# An antibody Fv against a K channel tetramerization domain-containing protein

The surface this antibody covers is a patchwork of helices and loops, mixing exposed backbone, hydrophobic side chains and scattered charges. It belongs to a bilaterian K channel tetramerization domain-containing protein. Every structure and binding outcome here comes from prediction, and none from an assay.

Target: MSEERSMVNVLVNVCRFSTSRNTLLWDKSSFFSVLLSGRIPSCKDEEGAYFIDRDPTVFAFILNYLRTGELNLVGIDPVTLKNEAQFYGLDSLGF

Starting Fv: VH: QVQLQQPGTELVKPGASVKLSCKASGYTFTKSHSHWVKQRPGQGLEWIGHINLDRGYTNYNEKFKRMATLTVDKSSSTAYMQLSSLTSEDSAVYYCARTSEKIPIAMYYWGQGTSVTVSS VL: EIQMTQTTSSLSASLGDRVTISCRASQDISKVLNWYQQKPDGTVKLLIYYTDKLASGVPSRFSGSGSGTDYSLTISNLEQEDIATYFCQQVYSSQRTFGGGTKLEIK

Backbone model:
Amino acid sequence: MSEERSMVNVLVNVCRFSTSRNTLLWDKSSFFSVLLSGRIPSCKDEEGAYFIDRDPTVFAFILNYLRTGELNLVGIDPVTLKNEAQFYGLDSLGF
Amino acid sequence: QVQLQQPGTELVKPGASVKLSCKASGYTFTKSHSHWVKQRPGQGLEWIGHINLDRGYTNYNEKFKRMATLTVDKSSSTAYMQLSSLTSEDSAVYYCARTSEKIPIAMYYWGQGTSVTVSS
Amino acid sequence: EIQMTQTTSSLSASLGDRVTISCRASQDISKVLNWYQQKPDGTVKLLIYYTDKLASGVPSRFSGSGSGTDYSLTISNLEQEDIATYFCQQVYSSQRTFGGGTKLEIK
Repeated sequence: MSEERSMVNVLVNVCRFSTSRNTLLWDKSSFFSVLLSGRIPSCKDEEGAYFIDRDPTVFAFILNYLRTGELNLVGIDPVTLKNEAQFYGLDSLGF
Repeated sequence: QVQLQQPGTELVKPGASVKLSCKASGYTFTKSHSHWVKQRPGQGLEWIGHINLDRGYTNYNEKFKRMATLTVDKSSSTAYMQLSSLTSEDSAVYYCARTSEKIPIAMYYWGQGTSVTVSS
Repeated sequence: EIQMTQTTSSLSASLGDRVTISCRASQDISKVLNWYQQKPDGTVKLLIYYTDKLASGVPSRFSGSGSGTDYSLTISNLEQEDIATYFCQQVYSSQRTFGGGTKLEIK
């Protein structure tokens, strides 16, 4: 099994997300590239999930974008999403 | 300077398929989308779908989901749309368009369109 | 799906005029609306994205405004090259929809 398809668990506030390394590393300049690099200390919960102290509702939109490149804004304030995308270093989500 | 090149015309018989091409030059963005838009004579614009150039993920207008298939050849920077089981209602101009690097919500660059005529 | 309505299908104006083209959404689209220009020869270009942001190379006489369900495109100091059909488009939903278009003629 290639490392790109290995599972990564992310705990955003109190919400747990499971995805692949390949999904999170789609944008090599992003926060996730730094997080998964091992070059900096990462916060992990007791079960080894990477901890991110951000809004999990907005993170769900971010994760769907990373999976498909598709942007469906139904149910989210676009300004809020843009601000969180900037935190995650996702320049491709500009508007 | 970004340019999207499409063939000018295609003649197709009813029931047949056609594969339309859209070749980009001056375009190096990989995290963006190639879109396709239909315009019947004297009518407005209708979104068909898009394909993510890097991931290959597609999203279709439900109206076109059964007849349109989007693909991309990254090495030639060419997007394709195959339309199947064509009828006279499919006679239209078909545009390709692409997003810019930082603005995923807009069809920033447009081709000239391909005029498809379906007739016996 | 989200329907976009341009009630005025065509309008005429004189060179130098200020023209406003309206677009209404069937629901709140949170300003995720674009404007496109289609010239008589069929060429299409982006004018404005996200309600009021000008695309690269678009003259400043074009501007956009709106919120909620009601949006508009304004062309100040109308020029001969502005003869075209103008389409709004919502991208709030991934099922993108265009308005029916407003054809602008110079009298």

Numbering is sequential along each chain. Antibody residues are marked VH or VL, and unmarked residues are the target's. Each trial is compared with the parent, the best design so far.

## The backbone at Gly69 and Gly94

We begin with VH His33Asn and VH Lys102Arg, whose original residues hydrogen-bond to the backbone of Gly69 and Gly94, respectively. The calculation favors the pair, giving us a new parent. Both bonds persist and VH Arg55 gains one to Asn22, but neither replacement can be credited alone.

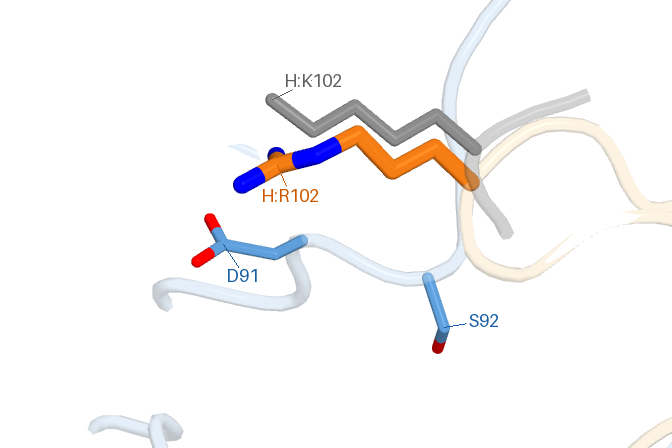
VH Lys102Arg near Asp91 and Ser92, with the old side chain gray, the new one orange and the target blue. Throughout, dashed lines are the polar contacts of just the one model drawn; some don't hold up in repeat predictions, and the text doesn't count them.

Next come VH Asn59Asp, grazing Glu70; VH Arg102Ile, bonded to Gly94; VL Lys53Arg, against Phe95; and VL Ser93Gly, near Asn72 and Val74. This set comes out behind in the prediction. Repulsion may be why: VH Asp59 sits near Glu70, and VL Arg53 near Lys82.

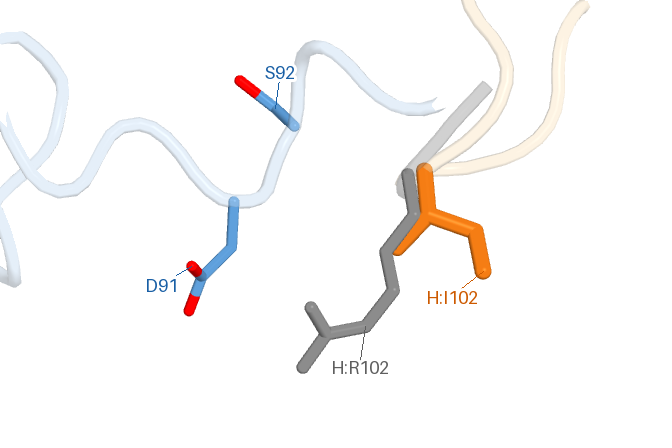
VH Arg102Ile near Asp91 and Ser92.

## Around Trp26 and Thr68

VH Arg55 lies against Trp26 and bonds to backbone at Asn22, Thr23, Leu66 and Arg67. We try VH Arg55Asn with VH Tyr57Pro, VH Ile105Val and VL Ser94Asn, at positions touching Thr68, Phe95 and Asn72, respectively. Affinity is expected to fall sharply. VH Asn55 loses those bonds, probably for lack of reach, and VH Pro57 loses tyrosine's contact with Glu70.

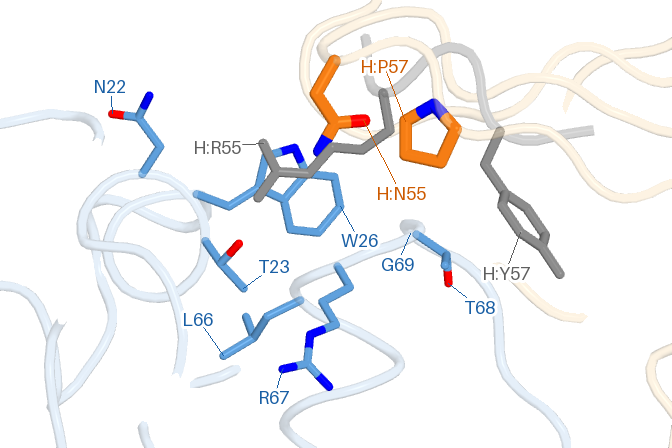
VH Arg55Asn and VH Tyr57Pro with Asn22, Trp26 and Thr68.

VH Tyr57His changes the ring against Thr68 and Glu70, while VH Glu101Asp shortens a side chain skimming Ser92. The prediction is level, so the parent stays, although the histidine adds a hydrogen bond to Glu70.

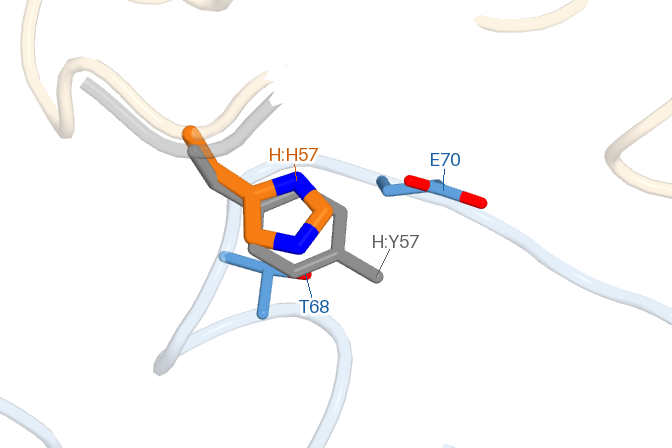
VH Tyr57His with Thr68 and Glu70.

VH Tyr57His returns with VH Asn52His, near Trp26; VH Leu53Phe, without steady contact; and VH Arg102Lys, at Gly94. The calculation disfavors them. VH His52 settles against Trp26 and Gly69, perhaps disturbing VH Arg55, which loses bonds to Asn22 and Arg67.

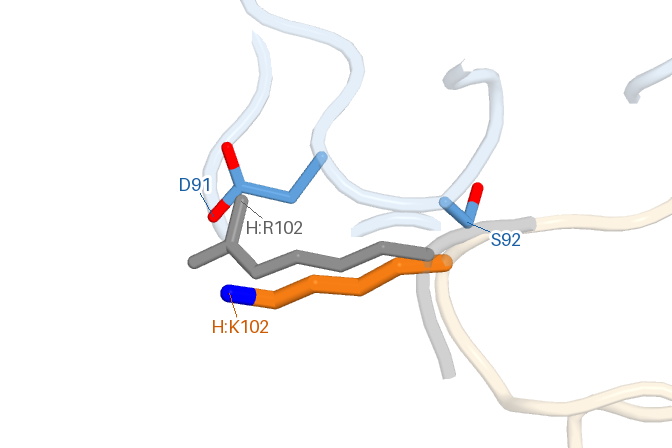
VH Arg102Lys near Asp91 and Ser92.

Now take VH Asn33Ile, VH Arg55Tyr and VH Arg102Met, all at backbone-bonding positions, plus VL Tyr50Phe, against Pro78 and Phe95. This design comes out far behind in the prediction. Its placement is too uncertain to read, though isoleucine cannot offer asparagine's side-chain hydrogen bonding.

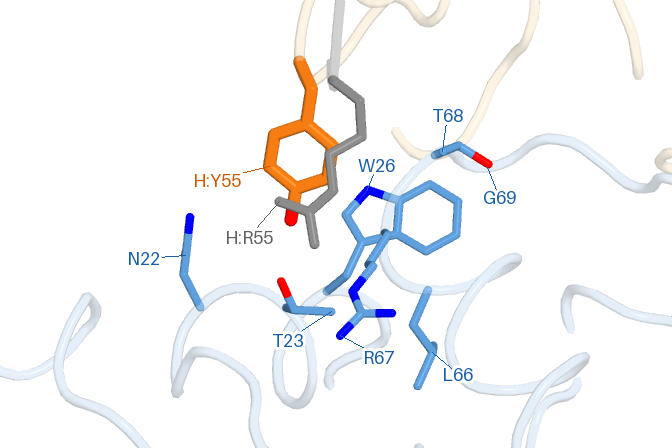
VH Arg55Tyr with Asn22, Trp26 and Leu66.

What about VH Arg55Lys and VH Arg102His, at the Leu66 and Gly94 contacts? Expected affinity is about unchanged, and the parent stands. Lysine keeps the Trp26 contact and Leu66 bond but drops the other bonds; histidine's new bond to Asp91 backbone may compensate.

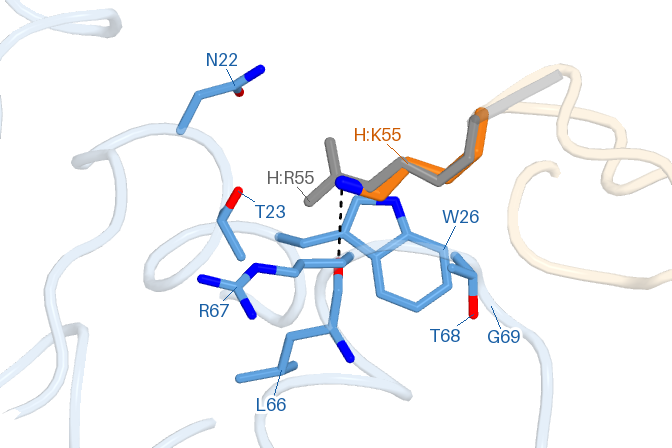
VH Arg55Lys with Thr23, Trp26 and Leu66.

## The loop at Leu73 and the tail at Phe95

VL Tyr92 rests on Leu73 and Val74. VL Tyr92Asn comes with VH Arg55His, beside Trp26; VL Tyr50Leu, against Pro78 and Phe95; and VL Ser93Thr, near Val74. The calculation strongly disfavors this set. No reliable arrangement emerges, plausibly because both chains give up large contacting side chains.

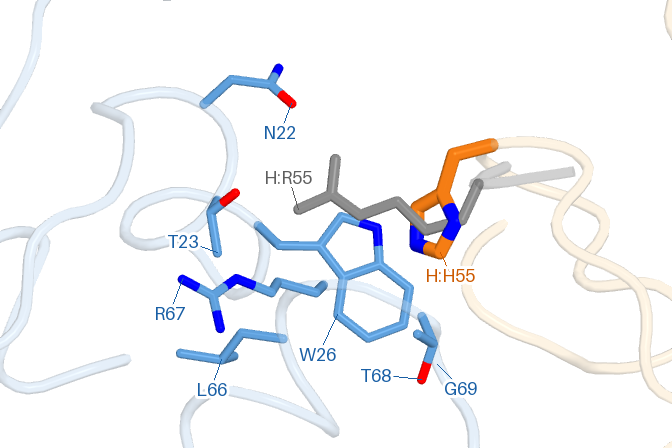
VH Arg55His, overlaid on the parent's pose, with Asn22, Trp26 and Leu66.

We revisit VH Arg55Lys, beside Trp26, with VH Ile105Leu, against Phe95. Together they are expected to reduce affinity. Leucine also reaches Leu71, but lysine again bonds less widely, and neighboring residues lose the Gly94 bond and Leu93 contact, perhaps tipping the balance.

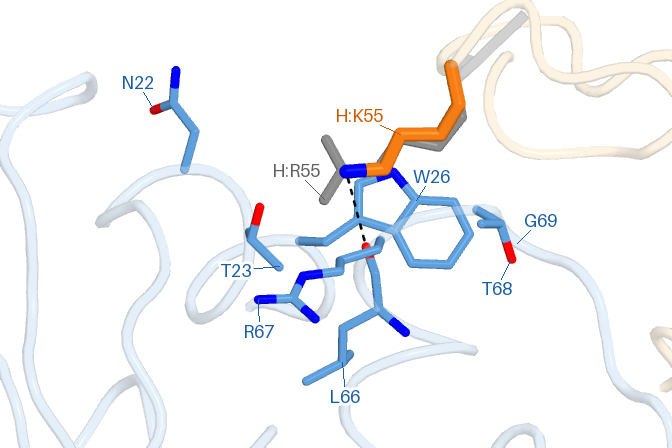
VH Arg55Lys with Asn22, Trp26 and Arg67.

The next trial combines VH Asn33Pro, at Gly69; VH His50Trp, at Glu70; VL Tyr50Lys, at Pro78 and Phe95; and VL Tyr92Phe, at Leu73. It falls far behind in the prediction. Without a trustworthy complex, lost hydrogen bonding from proline and crowding from tryptophan remain guesses.

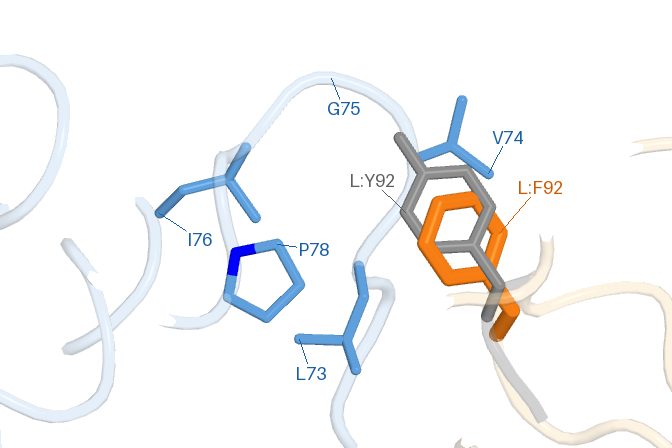
VL Tyr92Phe with Leu73, Val74 and Gly75.

Now VH Tyr57His, at Thr68 and Glu70, joins VH Arg102His, at Gly94; VH Ile103Asp, grazing Ser92 and Gly94; and VH Ile105Leu, at Phe95. The combination comes out ahead in the prediction and becomes the parent. VH His57 bonds to Glu70, VH Asp103 meets Phe95, VH Leu105 spans Leu71 and Phe95, and VH Pro104 gains Tyr65. A closer fit may explain the gain, though no replacement is isolated.

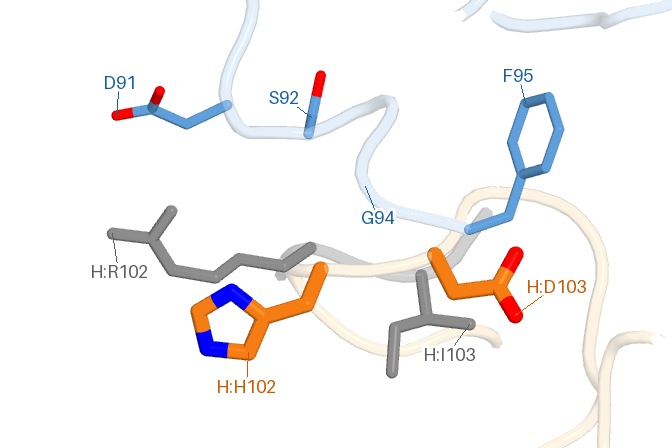
VH Arg102His and VH Ile103Asp with Asp91, Gly94 and Phe95.

## The flanks of Trp26 and Glu70

We try VH Phe29Arg, near Ser92; VH Lys31Leu, against Trp26 and Asp27; VH Asn33Gln, bonded to Gly69; and VH Asp54Leu, bonded to Trp26. Affinity is expected to drop. Glutamine keeps its bond, but VH Leu54 cannot accept one from the indole, and VH Arg55 loses its bonds to Asn22. These polar losses probably matter.

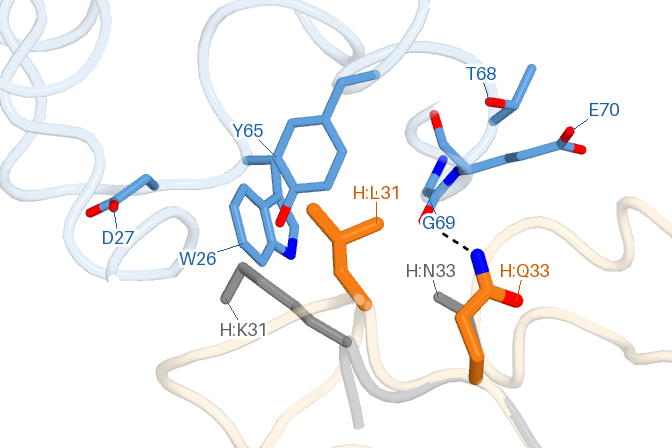
VH Lys31Leu and VH Asn33Gln with Trp26, Asp27 and Gly69.

VH His50Arg and VH His57Leu replace partners of Glu70, while VH Asp103Ile and VL Lys53Met replace neighbors of Phe95. The calculation heavily disfavors the result. VH Arg50 and VL Arg96 form salt bridges to Glu70, apparently too little to offset losing the VH His57 bond and both Phe95 contacts.

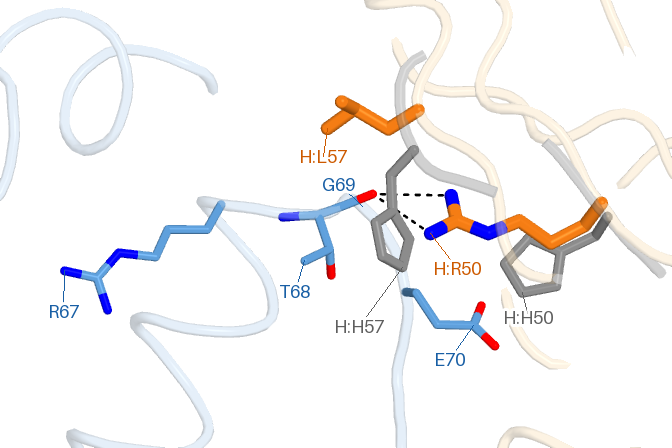
VH His50Arg and VH His57Leu with Thr68 and Glu70.

Consider VH Asp54Gly, at the Trp26 bond, and VH Asp103Tyr, at Phe95. This pair lands behind in the prediction. Tyrosine still touches Phe95, but VH Leu105 no longer does, and glycine leaves Trp26 altogether; either loss could contribute.

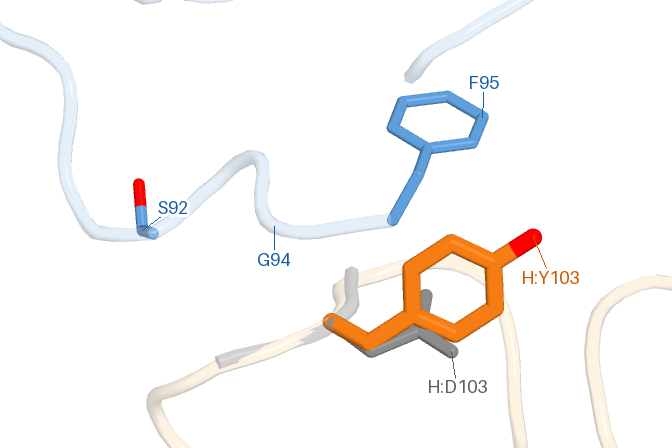
VH Asp103Tyr with Ser92, Gly94 and Phe95.

VH Lys31Leu, against Trp26 and Asp27, now accompanies VH His102Asp, bonded to Gly94. A large loss of affinity is expected. The Gly94 bond survives, but leucine loses Asp27. Removing positive charge and adding negative charge may suit this surface, with its Asp27 and Asp91, poorly.

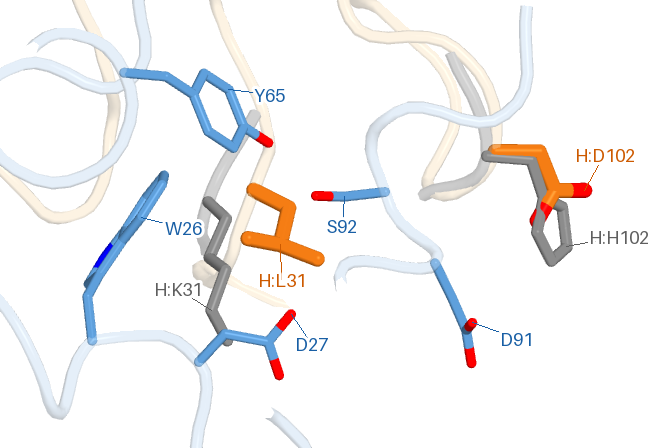
VH Lys31Leu and VH His102Asp with Trp26, Asp27 and Asp91.

## From Leu66 to Pro78

VL Val32Leu enlarges a residue against Leu73 and Pro78, alongside VH Asn33Phe, VH His57Arg and VH Asp103Ile, at Gly69, Glu70 and Phe95, respectively. The set is strongly disfavored by the calculation. Added bulk may be responsible, but the modelled binding mode is too doubtful to tell.

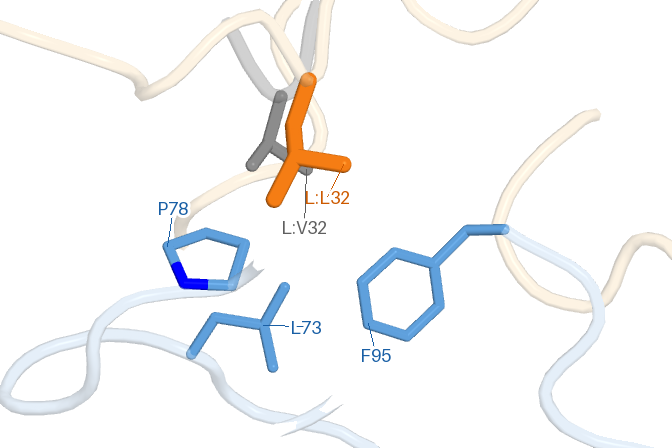
VL Val32Leu with Leu73, Pro78 and Phe95.

VH Pro104 nestles among Tyr65, Leu71 and Leu93. We combine VH Pro104Ile with VH Asp103Ile, at Phe95, and with VH His57Ser and VL Ser94His, both bonded to Glu70. They come out behind in the prediction. VH Ile104 keeps proline's partners, but VH Ile103 leaves Phe95, and Glu70 loses its bonds to both replaced residues and VH Asn59, a likely cost.

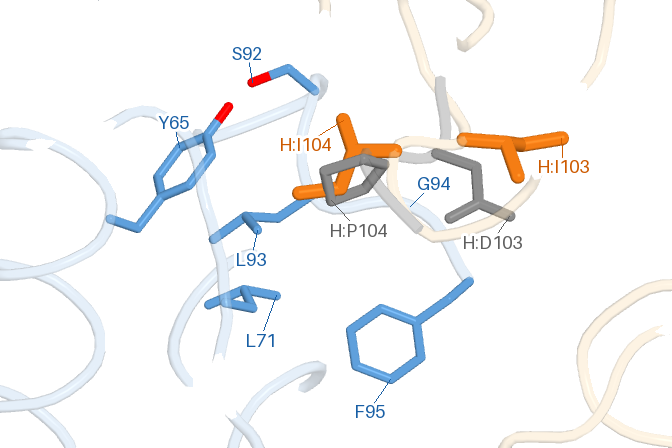
VH Pro104Ile and VH Asp103Ile with Tyr65, Leu71, Leu93 and Phe95.

VH Arg55Lys, beside Trp26 and Leu66, is paired with VH Gly56Glu, which starts without steady contact. The calculation is indifferent, and the parent stays. Glutamate finds no partner and lysine bonds only to Leu66, perhaps offset by a new backbone bond from VH Asp103 to Ser92.

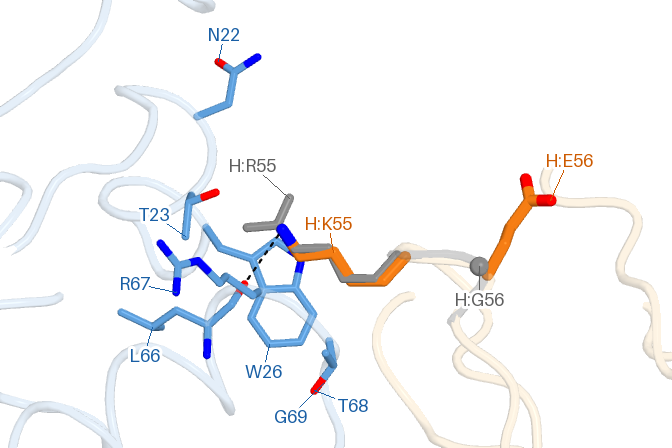
VH Arg55Lys and VH Gly56Glu with Trp26, Leu66 and Arg67.

## The whole interface

The best design carries VH His33Asn, VH Tyr57His, VH Lys102His, VH Ile103Asp and VH Ile105Leu. It comes out far ahead of the start in the prediction, with a confidently modelled interface.

Final Fv: VH: QVQLQQPGTELVKPGASVKLSCKASGYTFTKSNSHWVKQRPGQGLEWIGHINLDRGHTNYNEKFKRMATLTVDKSSSTAYMQLSSLTSEDSAVYYCARTSEHDPLAMYYWGQGTSVTVSS VL: EIQMTQTTSSLSASLGDRVTISCRASQDISKVLNWYQQKPDGTVKLLIYYTDKLASGVPSRFSGSGSGTDYSLTISNLEQEDIATYFCQQVYSSQRTFGGGTKLEIK

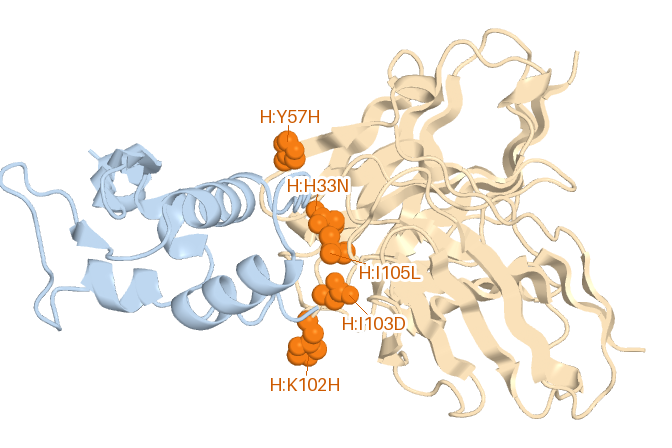
The final complex, with the target pale blue, the Fv pale orange and changed side chains as orange spheres.

So what does this target want? Around Trp26, the predictions favor a long, positive hydrogen-bond donor at VH 55, arginine or in some settings lysine, flanked by VH Lys31 and the acceptor VH Asp54. They favor compact, polar VH Asn33 at Gly69, and hydrogen bonds to Glu70 from VH His57, VH Asn59 and VL Ser94.

At the tail, the favored design bonds to Gly94 through the backbone of VH His102, sets VH Asp103 against Phe95, and meets the hydrophobic patch with VH Pro104 and VH Leu105. VL Val32, VL Tyr50 and VL Tyr92 cover Leu73, Pro78 and Phe95.

Because replacements come in groups, the warnings are tentative. The predictions favor avoiding short or ring-shaped side chains at VH 55, nonpolar ones at VH 31, VH 33 and VH 54, and acids at VH 59 or VH 102, near the target's own negative charges.